Client: A methionine in a helix of my target, a DUF4168 domain-containing protein from Flavobacterium, meets a cluster of aromatic rings on my 91-residue minibinder.

The target is: MKKIIALFVIMLAFGATANAQQKKAAAQTATQQPADADAAVNQAAAKDMGLLSETVKLTDDQNKNLKRLFQTKHKMLATPNLTEERKGVIYQNIETKLKSVLDADQIAKLDSNPELLKKLTH

The starting binder is: SARRELRRLVGKMAKNNPTLEQIKEARSLFRQVRDDPAAALLIFSLYFVLFDAGSSVPDSDVELKREIAELAGEVGAALEKLERERAAANN

Here is the predicted structure of the unmutated complex.
Amino acid sequence: MKKIIALFVIMLAFGATANAQQKKAAAQTATQQPADADAAVNQAAAKDMGLLSETVKLTDDQNKNLKRLFQTKHKMLATPNLTEERKGVIYQNIETKLKSVLDADQIAKLDSNPELLKKLTH
Amino acid sequence: SARRELRRLVGKMAKNNPTLEQIKEARSLFRQVRDDPAAALLIFSLYFVLFDAGSSVPDSDVELKREIAELAGEVGAALEKLERERAAANN
């Protein structure tokens, strides 16, 4: 389990367009540990959950599923040197998954708040 | 074409957790396109869907979880290979 998860993270970080961004990221995060990276992902996902919950009332099952989804988002976006095209794939998949978990009334509230939707998918 | 069929299947799996049959079908279609640079974004979309499904499928579904992890490994390796070939072509 843990080895498979670490393999995914390593493979994502191996993107060939990483060179210029990797130099900048390495200078900033030279002392960062894997535990700090997991904590940062969990904190960012919790922020997304807080923002969503201010606008949309969620069931317990929705809370669990969306927390996992936002953790996935931040893990994928942490990949060094993502192209804009790959970022777009991530944004679209997050929106699709988010709307698949929500009901029609909840989706309508998000669609009426495009700034919130952008924060939650980016 | 295999690319069109894979795109349709990735879209289905993006909306709902994949079934074992969908994973097996995705593997077969992926292997037909895995060396094609024109499919690189589709292959990345597949990688995202597998990564997300790996975290959401219950641990009790051992065979599905294993098949997702194995395909995700194949897809990740293909993305690395395509990126190495792209970088070599630019040199």

Consultant: That is target M76, and the rings are F44, Y47, F48 and F51 on the binder's third helix. Every structure and outcome here is computed, with no binding measured. Each trial mutates the binder and is compared with the baseline, the best design so far.

Client: A40, in helix 3, has no steady contact with the target. What does A40E do?

Consultant: Predicted affinity rises, and A40E enters the baseline. The glutamate forms a salt bridge with target R86, which probably explains the gain, although the pose shifts and brings the binder's own R86 near that same positive charge.

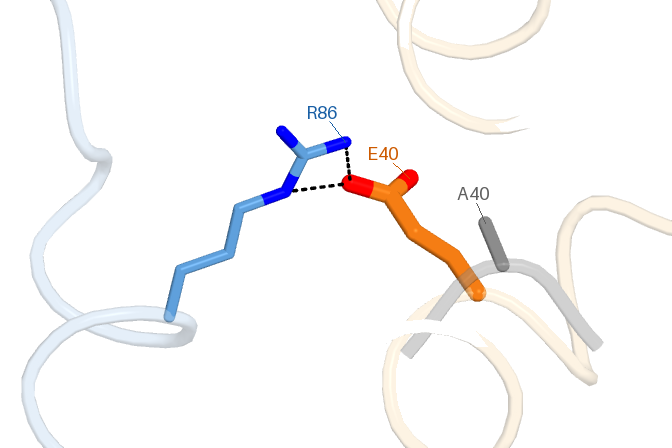
A40E beside target R86, with the old side chain gray, the new one orange and target residues blue. These views use one predicted model apiece and draw its polar contacts as dashes; some don't hold up in repeat predictions, and the text doesn't count them.

Client: And N16A? That loop asparagine has no lasting target contact.

Consultant: It gives a better predicted binder and is kept. The pose moves, but the alanine only grazes target K97, so the contacts don't explain the improvement.

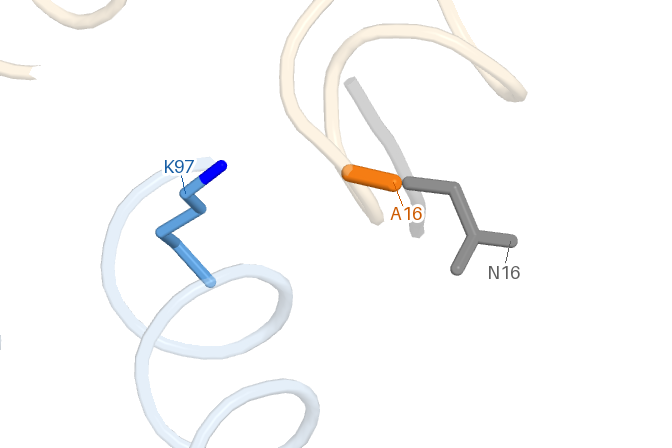
N16A with target K97.

Client: L41 in helix 3 rests against target E85, R86 and V89. How does L41Y fare?

Consultant: Predicted affinity falls sharply, so leucine stays. Tyrosine keeps target E85 and V89 and hydrogen-bonds to Q92, but leaves R86. The pose shifts, and binder S45 loses its hydrogen bond to target N93. The larger ring may push the helix out of position.

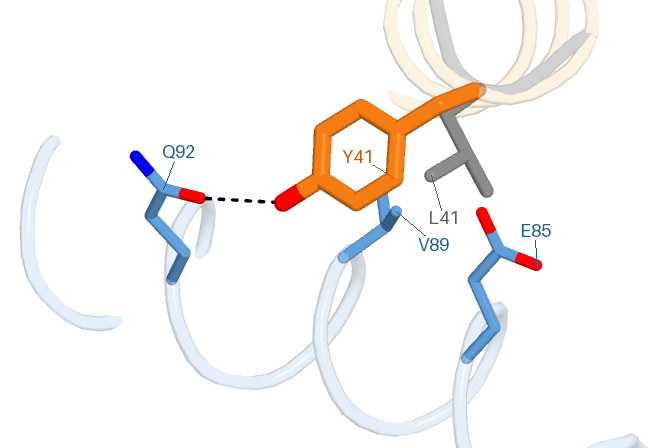
L41Y with target E85, V89 and Q92, the old binder laid onto the new pose.

Client: K15 in helix 1 makes a backbone hydrogen bond to target S100. What about K15Q?

Consultant: The predicted effect is negative, and lysine remains. In the shifted pose that bond is gone, and glutamine only brushes target T96 and S100. Even a bond involving backbone can apparently depend on which side chain is present.

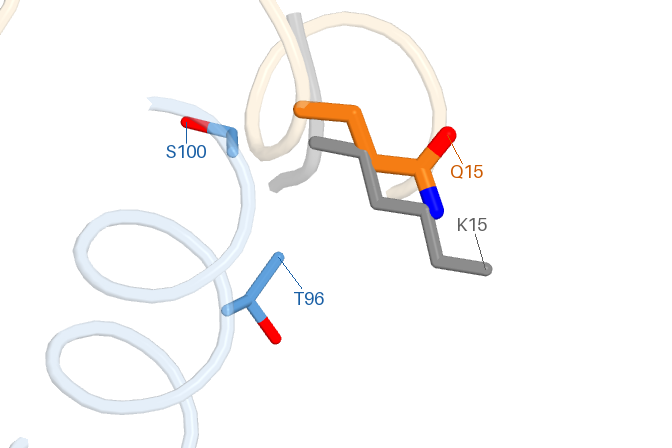
K15Q with target T96 and S100.

Client: V49, in helix 3, lightly touches target N93. What happens with V49I?

Consultant: This is expected to be a stronger binder, and it becomes the baseline. Isoleucine touches target N93 just as lightly. Its extra carbon may alter how the helix sits, since the pose moves, but no new contact accounts for the gain.

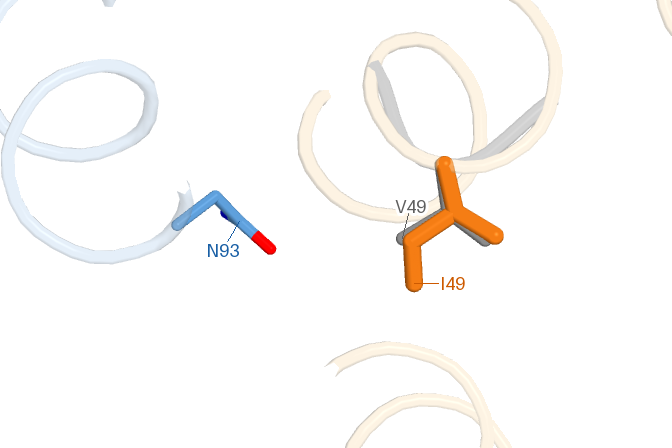
V49I with target N93.

Client: Loop residue N17 grazes target K97, and S56 in helix 3 lies against target R68. What comes of N17D+S56A?

Consultant: The pair is predicted to strengthen binding, and both are carried forward. D17 forms salt bridges with target R68 and K97, while A56 stays against R68. As the pose adjusts, binder D52 gains packing and a hydrogen bond with target T72. A carboxylate plausibly suits those two positive side chains, but this trial alone cannot divide the credit.

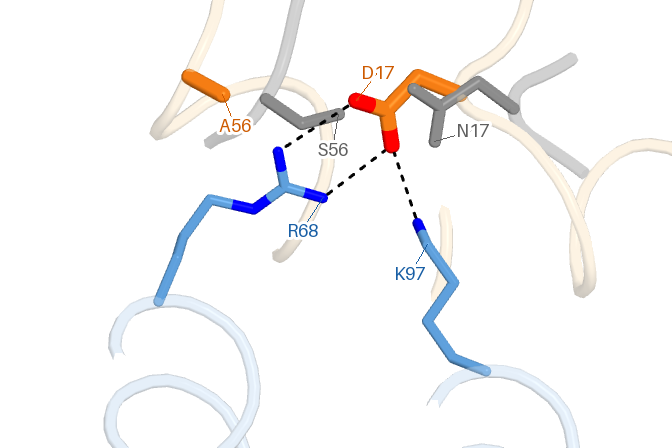
N17D+S56A with target R68 and K97.

Client: A72 in helix 4 makes no regular contact with the target. Does A72F matter?

Consultant: Predicted affinity is about the same, so the baseline stands. The pose shifts, yet the ring finds no steady partner on the target.

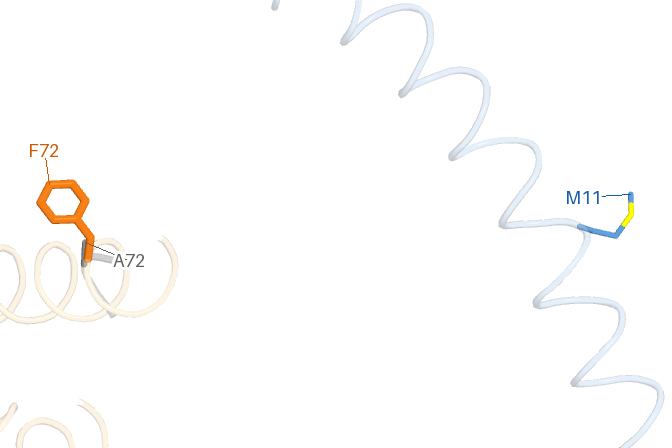
A72F with target M11.

Client: A56 sits against target R68. What if A56S restores the serine while D17 stays?

Consultant: That is a poorer predicted binder, so alanine is retained and has value of its own here. Serine still meets target R68, and binder S55 joins it, but D17 loses its salt bridge to that arginine. Alanine favors helices and may hold this region in a shape that allows the bridge.

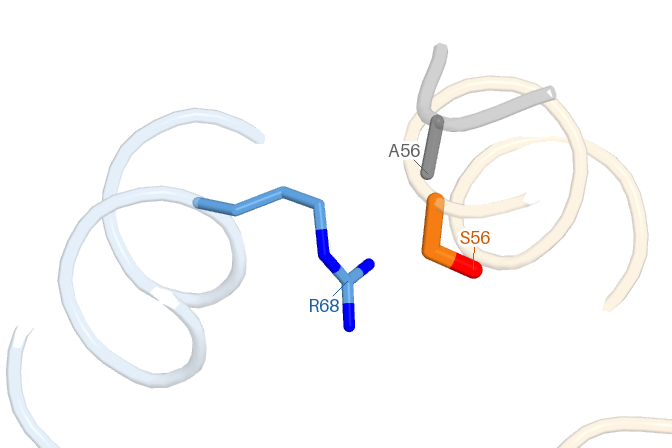
A56S with target R68.

Client: F48 in helix 3 contacts target L69, T72, M76, I90, N93 and I94. How does F48Q compare?

Consultant: There is little predicted change, and the baseline keeps phenylalanine. Glutamine retains packing with target M76, I90 and N93 and adds a hydrogen bond to N93, while binder K15 picks up target T96. These gains may offset the lost ring contacts.

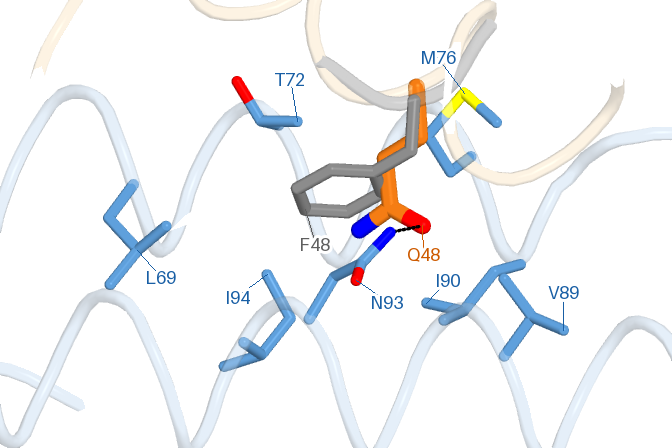
F48Q with target L69, T72, M76, V89, I90, N93 and I94.

Client: Y47 in helix 3 leans on target F8 and M76, while A77 in helix 4 has no steady target contact. What about Y47Q+A77P?

Consultant: The predicted effect is roughly neutral, and neither is adopted. The pose changes, Q47 only skims target M76, and P77 has no lasting contact. The tyrosine ring seems dispensable, though proline tends to disturb helices and the two effects can't be separated.

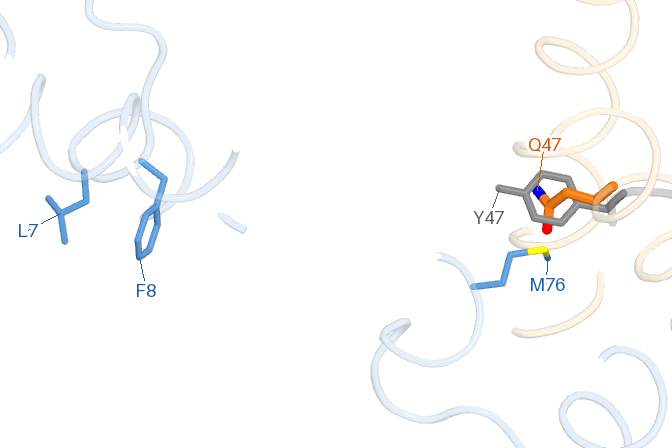
Y47Q with target L7, F8 and M76.

Client: D52, in helix 3, has a salt bridge with target R68 and both touches and hydrogen-bonds to T72. What does D52E do?

Consultant: It is predicted to weaken binding, so aspartate stays. Glutamate lies against target L69 and T72 in a shifted pose, with neither polar interaction. Binder S55 now touches target R68, and D17 loses its bridge there. The charge is unchanged, so the extra length probably misplaces the carboxylate.

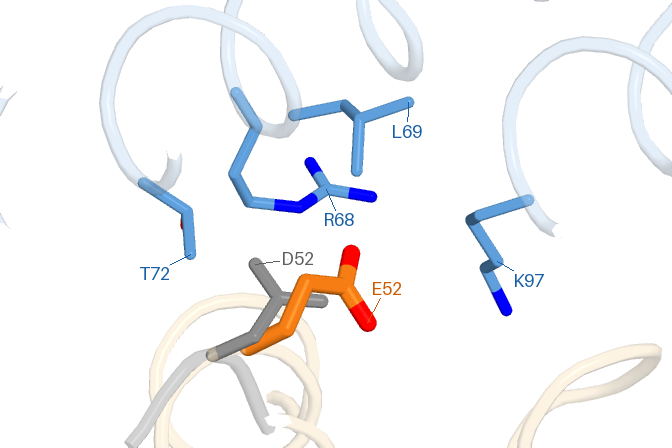
D52E with target R68, L69, T72 and K97.

Client: F44 in helix 3 nestles among target M76, R86, V89 and I90. How does F44Q turn out?

Consultant: It is expected to be a much weaker binder and is set aside. Glutamine hydrogen-bonds to target R86 and still touches V89 and I90, but loses M76. The pose shifts, bringing binder S55 against target R68, and binder K15, D17 and D52 lose their polar links to target S100, R68 and T72, respectively. The ring likely anchors the wider interface by filling this largely hydrophobic patch.

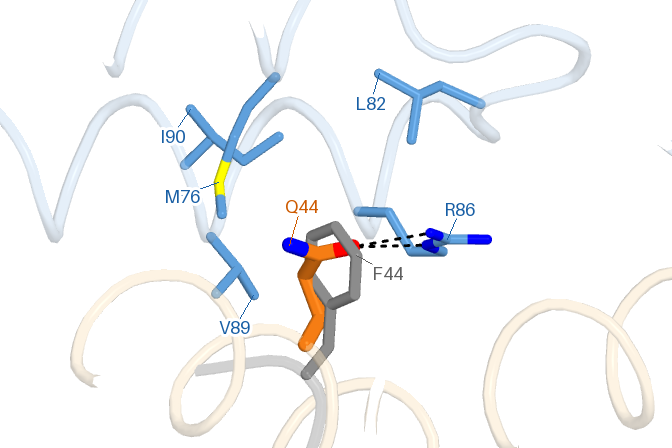
F44Q with target M76, L82, R86, V89 and I90.

Client: A38, early in helix 3, has no stable target contact. And A38K?

Consultant: Predicted affinity hardly moves, and alanine stays. The lysine finds no target partner either, presumably because it is too far away.

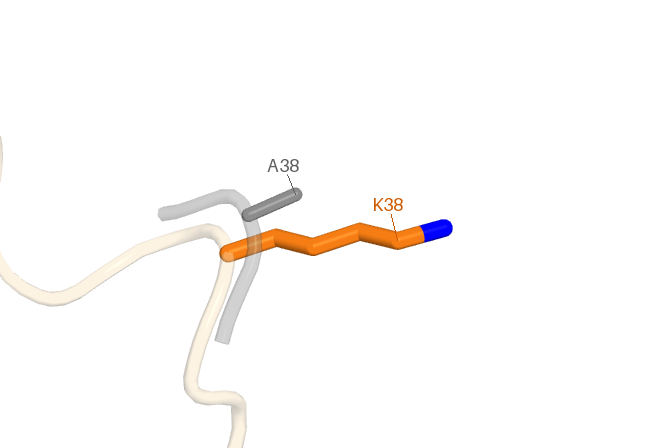
A38K, with no target residue close enough to draw.

Client: Back to binder F44 and its patch of target M76, R86, V89 and I90. What about F44R?

Consultant: The predicted effect is strongly negative, so phenylalanine remains. No reliable pose emerges, which leaves the new contacts unknown. As with glutamine, losing the hydrophobic ring is a likely cause, and a positive charge near target R86 could add to the cost.

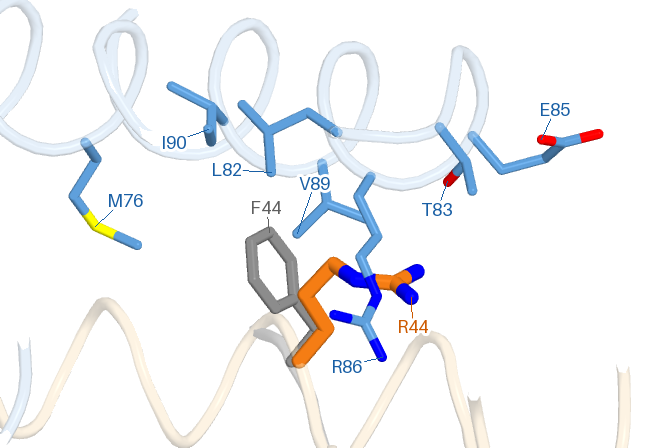
F44R laid onto the earlier design's pose, with target residues including M76, R86, V89 and I90.

Client: R84 in helix 4 lacks a steady target contact. Does R84D change anything?

Consultant: The predicted effect is negligible, and the baseline is unchanged. Aspartate also makes no lasting contact, which probably explains why reversing the charge matters so little.

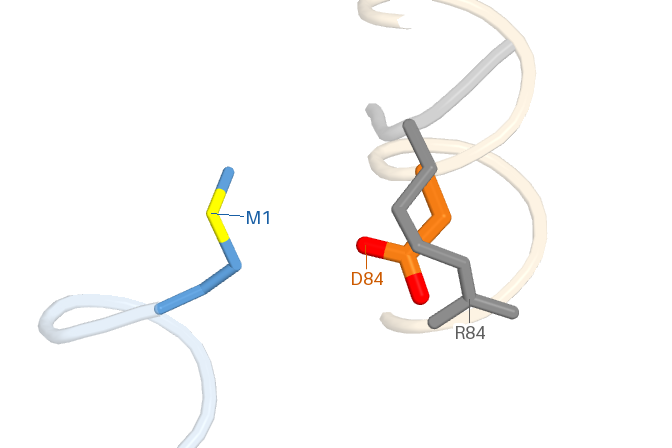
R84D with target M1.

Client: E80, also in helix 4, touches target I4. What follows from E80Y?

Consultant: It is a comparable predicted binder and isn't carried forward. Tyrosine has no steady target contact, while binder Y47 gains one with target M11. Either the I4 contact is minor or the new one compensates.

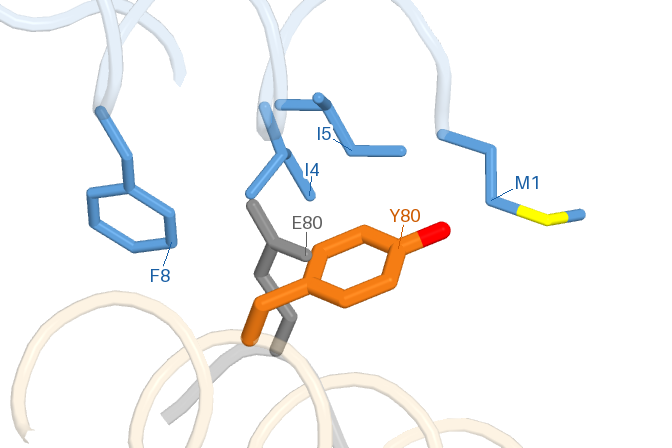
E80Y with target M1, I4, I5 and F8.

Client: S45 in helix 3 hydrogen-bonds to target N93. How does S45V do?

Consultant: It is a far poorer predicted binder, so serine is kept. Valine rests against target V89 but has no hydroxyl to offer N93. The added hydrophobic contact apparently cannot replace that bond, and the branched side chain may fit less easily.

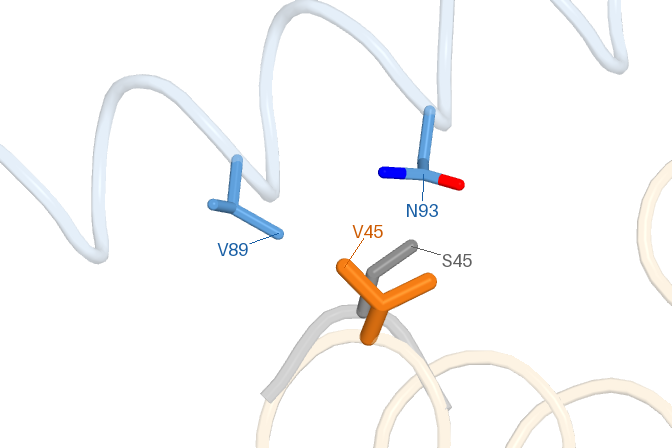
S45V with target V89 and N93.

Client: D59 sits in a loop with no regular target contact. What about D59A?

Consultant: Predicted affinity stays about level, and the baseline holds. The pose shifts, but alanine doesn't engage the target either, suggesting this charge contributes little.

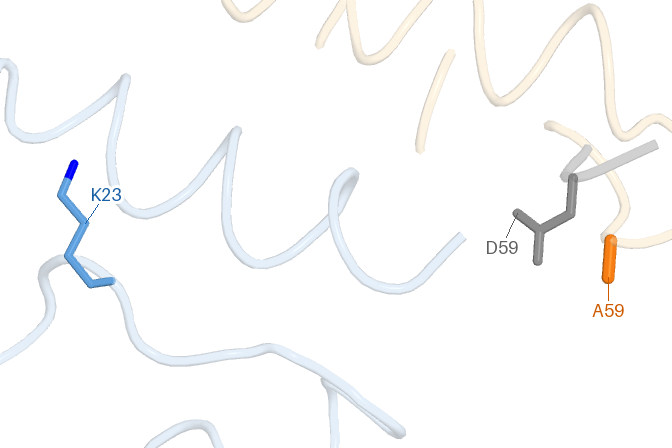
D59A with target K23.

Client: A14, in helix 1, just brushes target N93, T96 and K97. What does A14R bring?

Consultant: It is predicted to weaken binding greatly, and alanine stays. Arginine hydrogen-bonds to target N93, lies against T96 and makes a backbone hydrogen bond to K97. However, the pose shifts: binder D52 comes against target K97, while binder D17 loses its bridge there and K15 its bond to target S100. The bulky residue probably displaces better interactions than it creates.

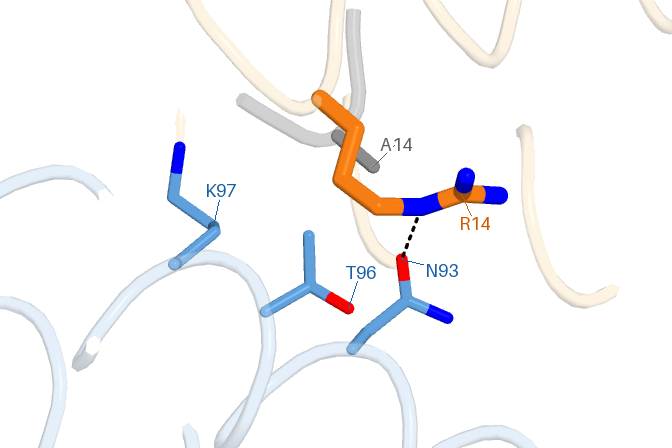
A14R with target N93, T96 and K97.

Client: Which design comes out best overall?

Consultant: The one carrying A40E+N16A+V49I+N17D+S56A. It is a far better predicted binder than the start, and its interface is modelled with confidence.

Its sequence is: SARRELRRLVGKMAKADPTLEQIKEARSLFRQVRDDPAAELLIFSLYFILFDAGSAVPDSDVELKREIAELAGEVGAALEKLERERAAANN

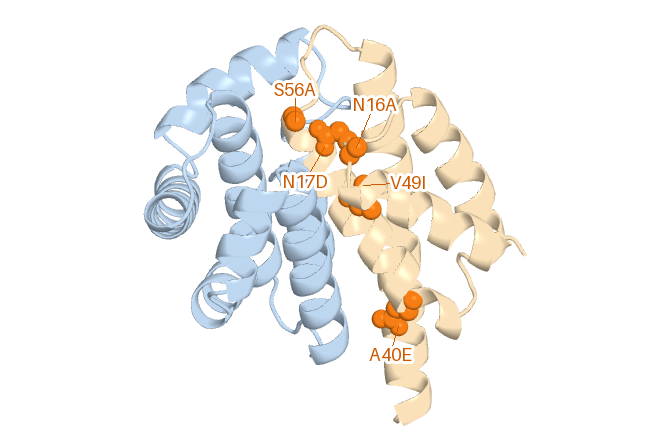
The whole final complex, with the target pale blue, the binder pale orange and side chains that differ from the start as orange spheres.

Client: So what does this target want from a binder?

Consultant: The predictions favor a helix with a hydrophobic anchor: phenylalanine at binder position 44, against target M76, R86, V89 and I90, with leucine at 41 and a small hydrogen-bonding serine at 45 facing target N93. Binder Y47, F48 and F51 also cover target M76, but 47 and 48 tolerate glutamine in the variants tried, and 51 is untested.

Around that anchor, they favor acidic side chains facing the target's basic ones. Binder E40 pairs with target R86, binder D17 with target R68 and K97, and the short aspartate at 52 with target R68 and T72. They also prefer lysine at binder position 15, alanine at 14 and 56 and, for less clear reasons, alanine at 16 and isoleucine at 49.

They argue against glutamine or arginine at 44, bulky replacements at 14 or 41, valine at 45 and a longer acid at 52. Mutations at 38, 59, 72, 80 and 84 make little difference. Several of the poorest predicted binders gain a hydrogen bond, so judge any new contact alongside what the rest of the interface loses.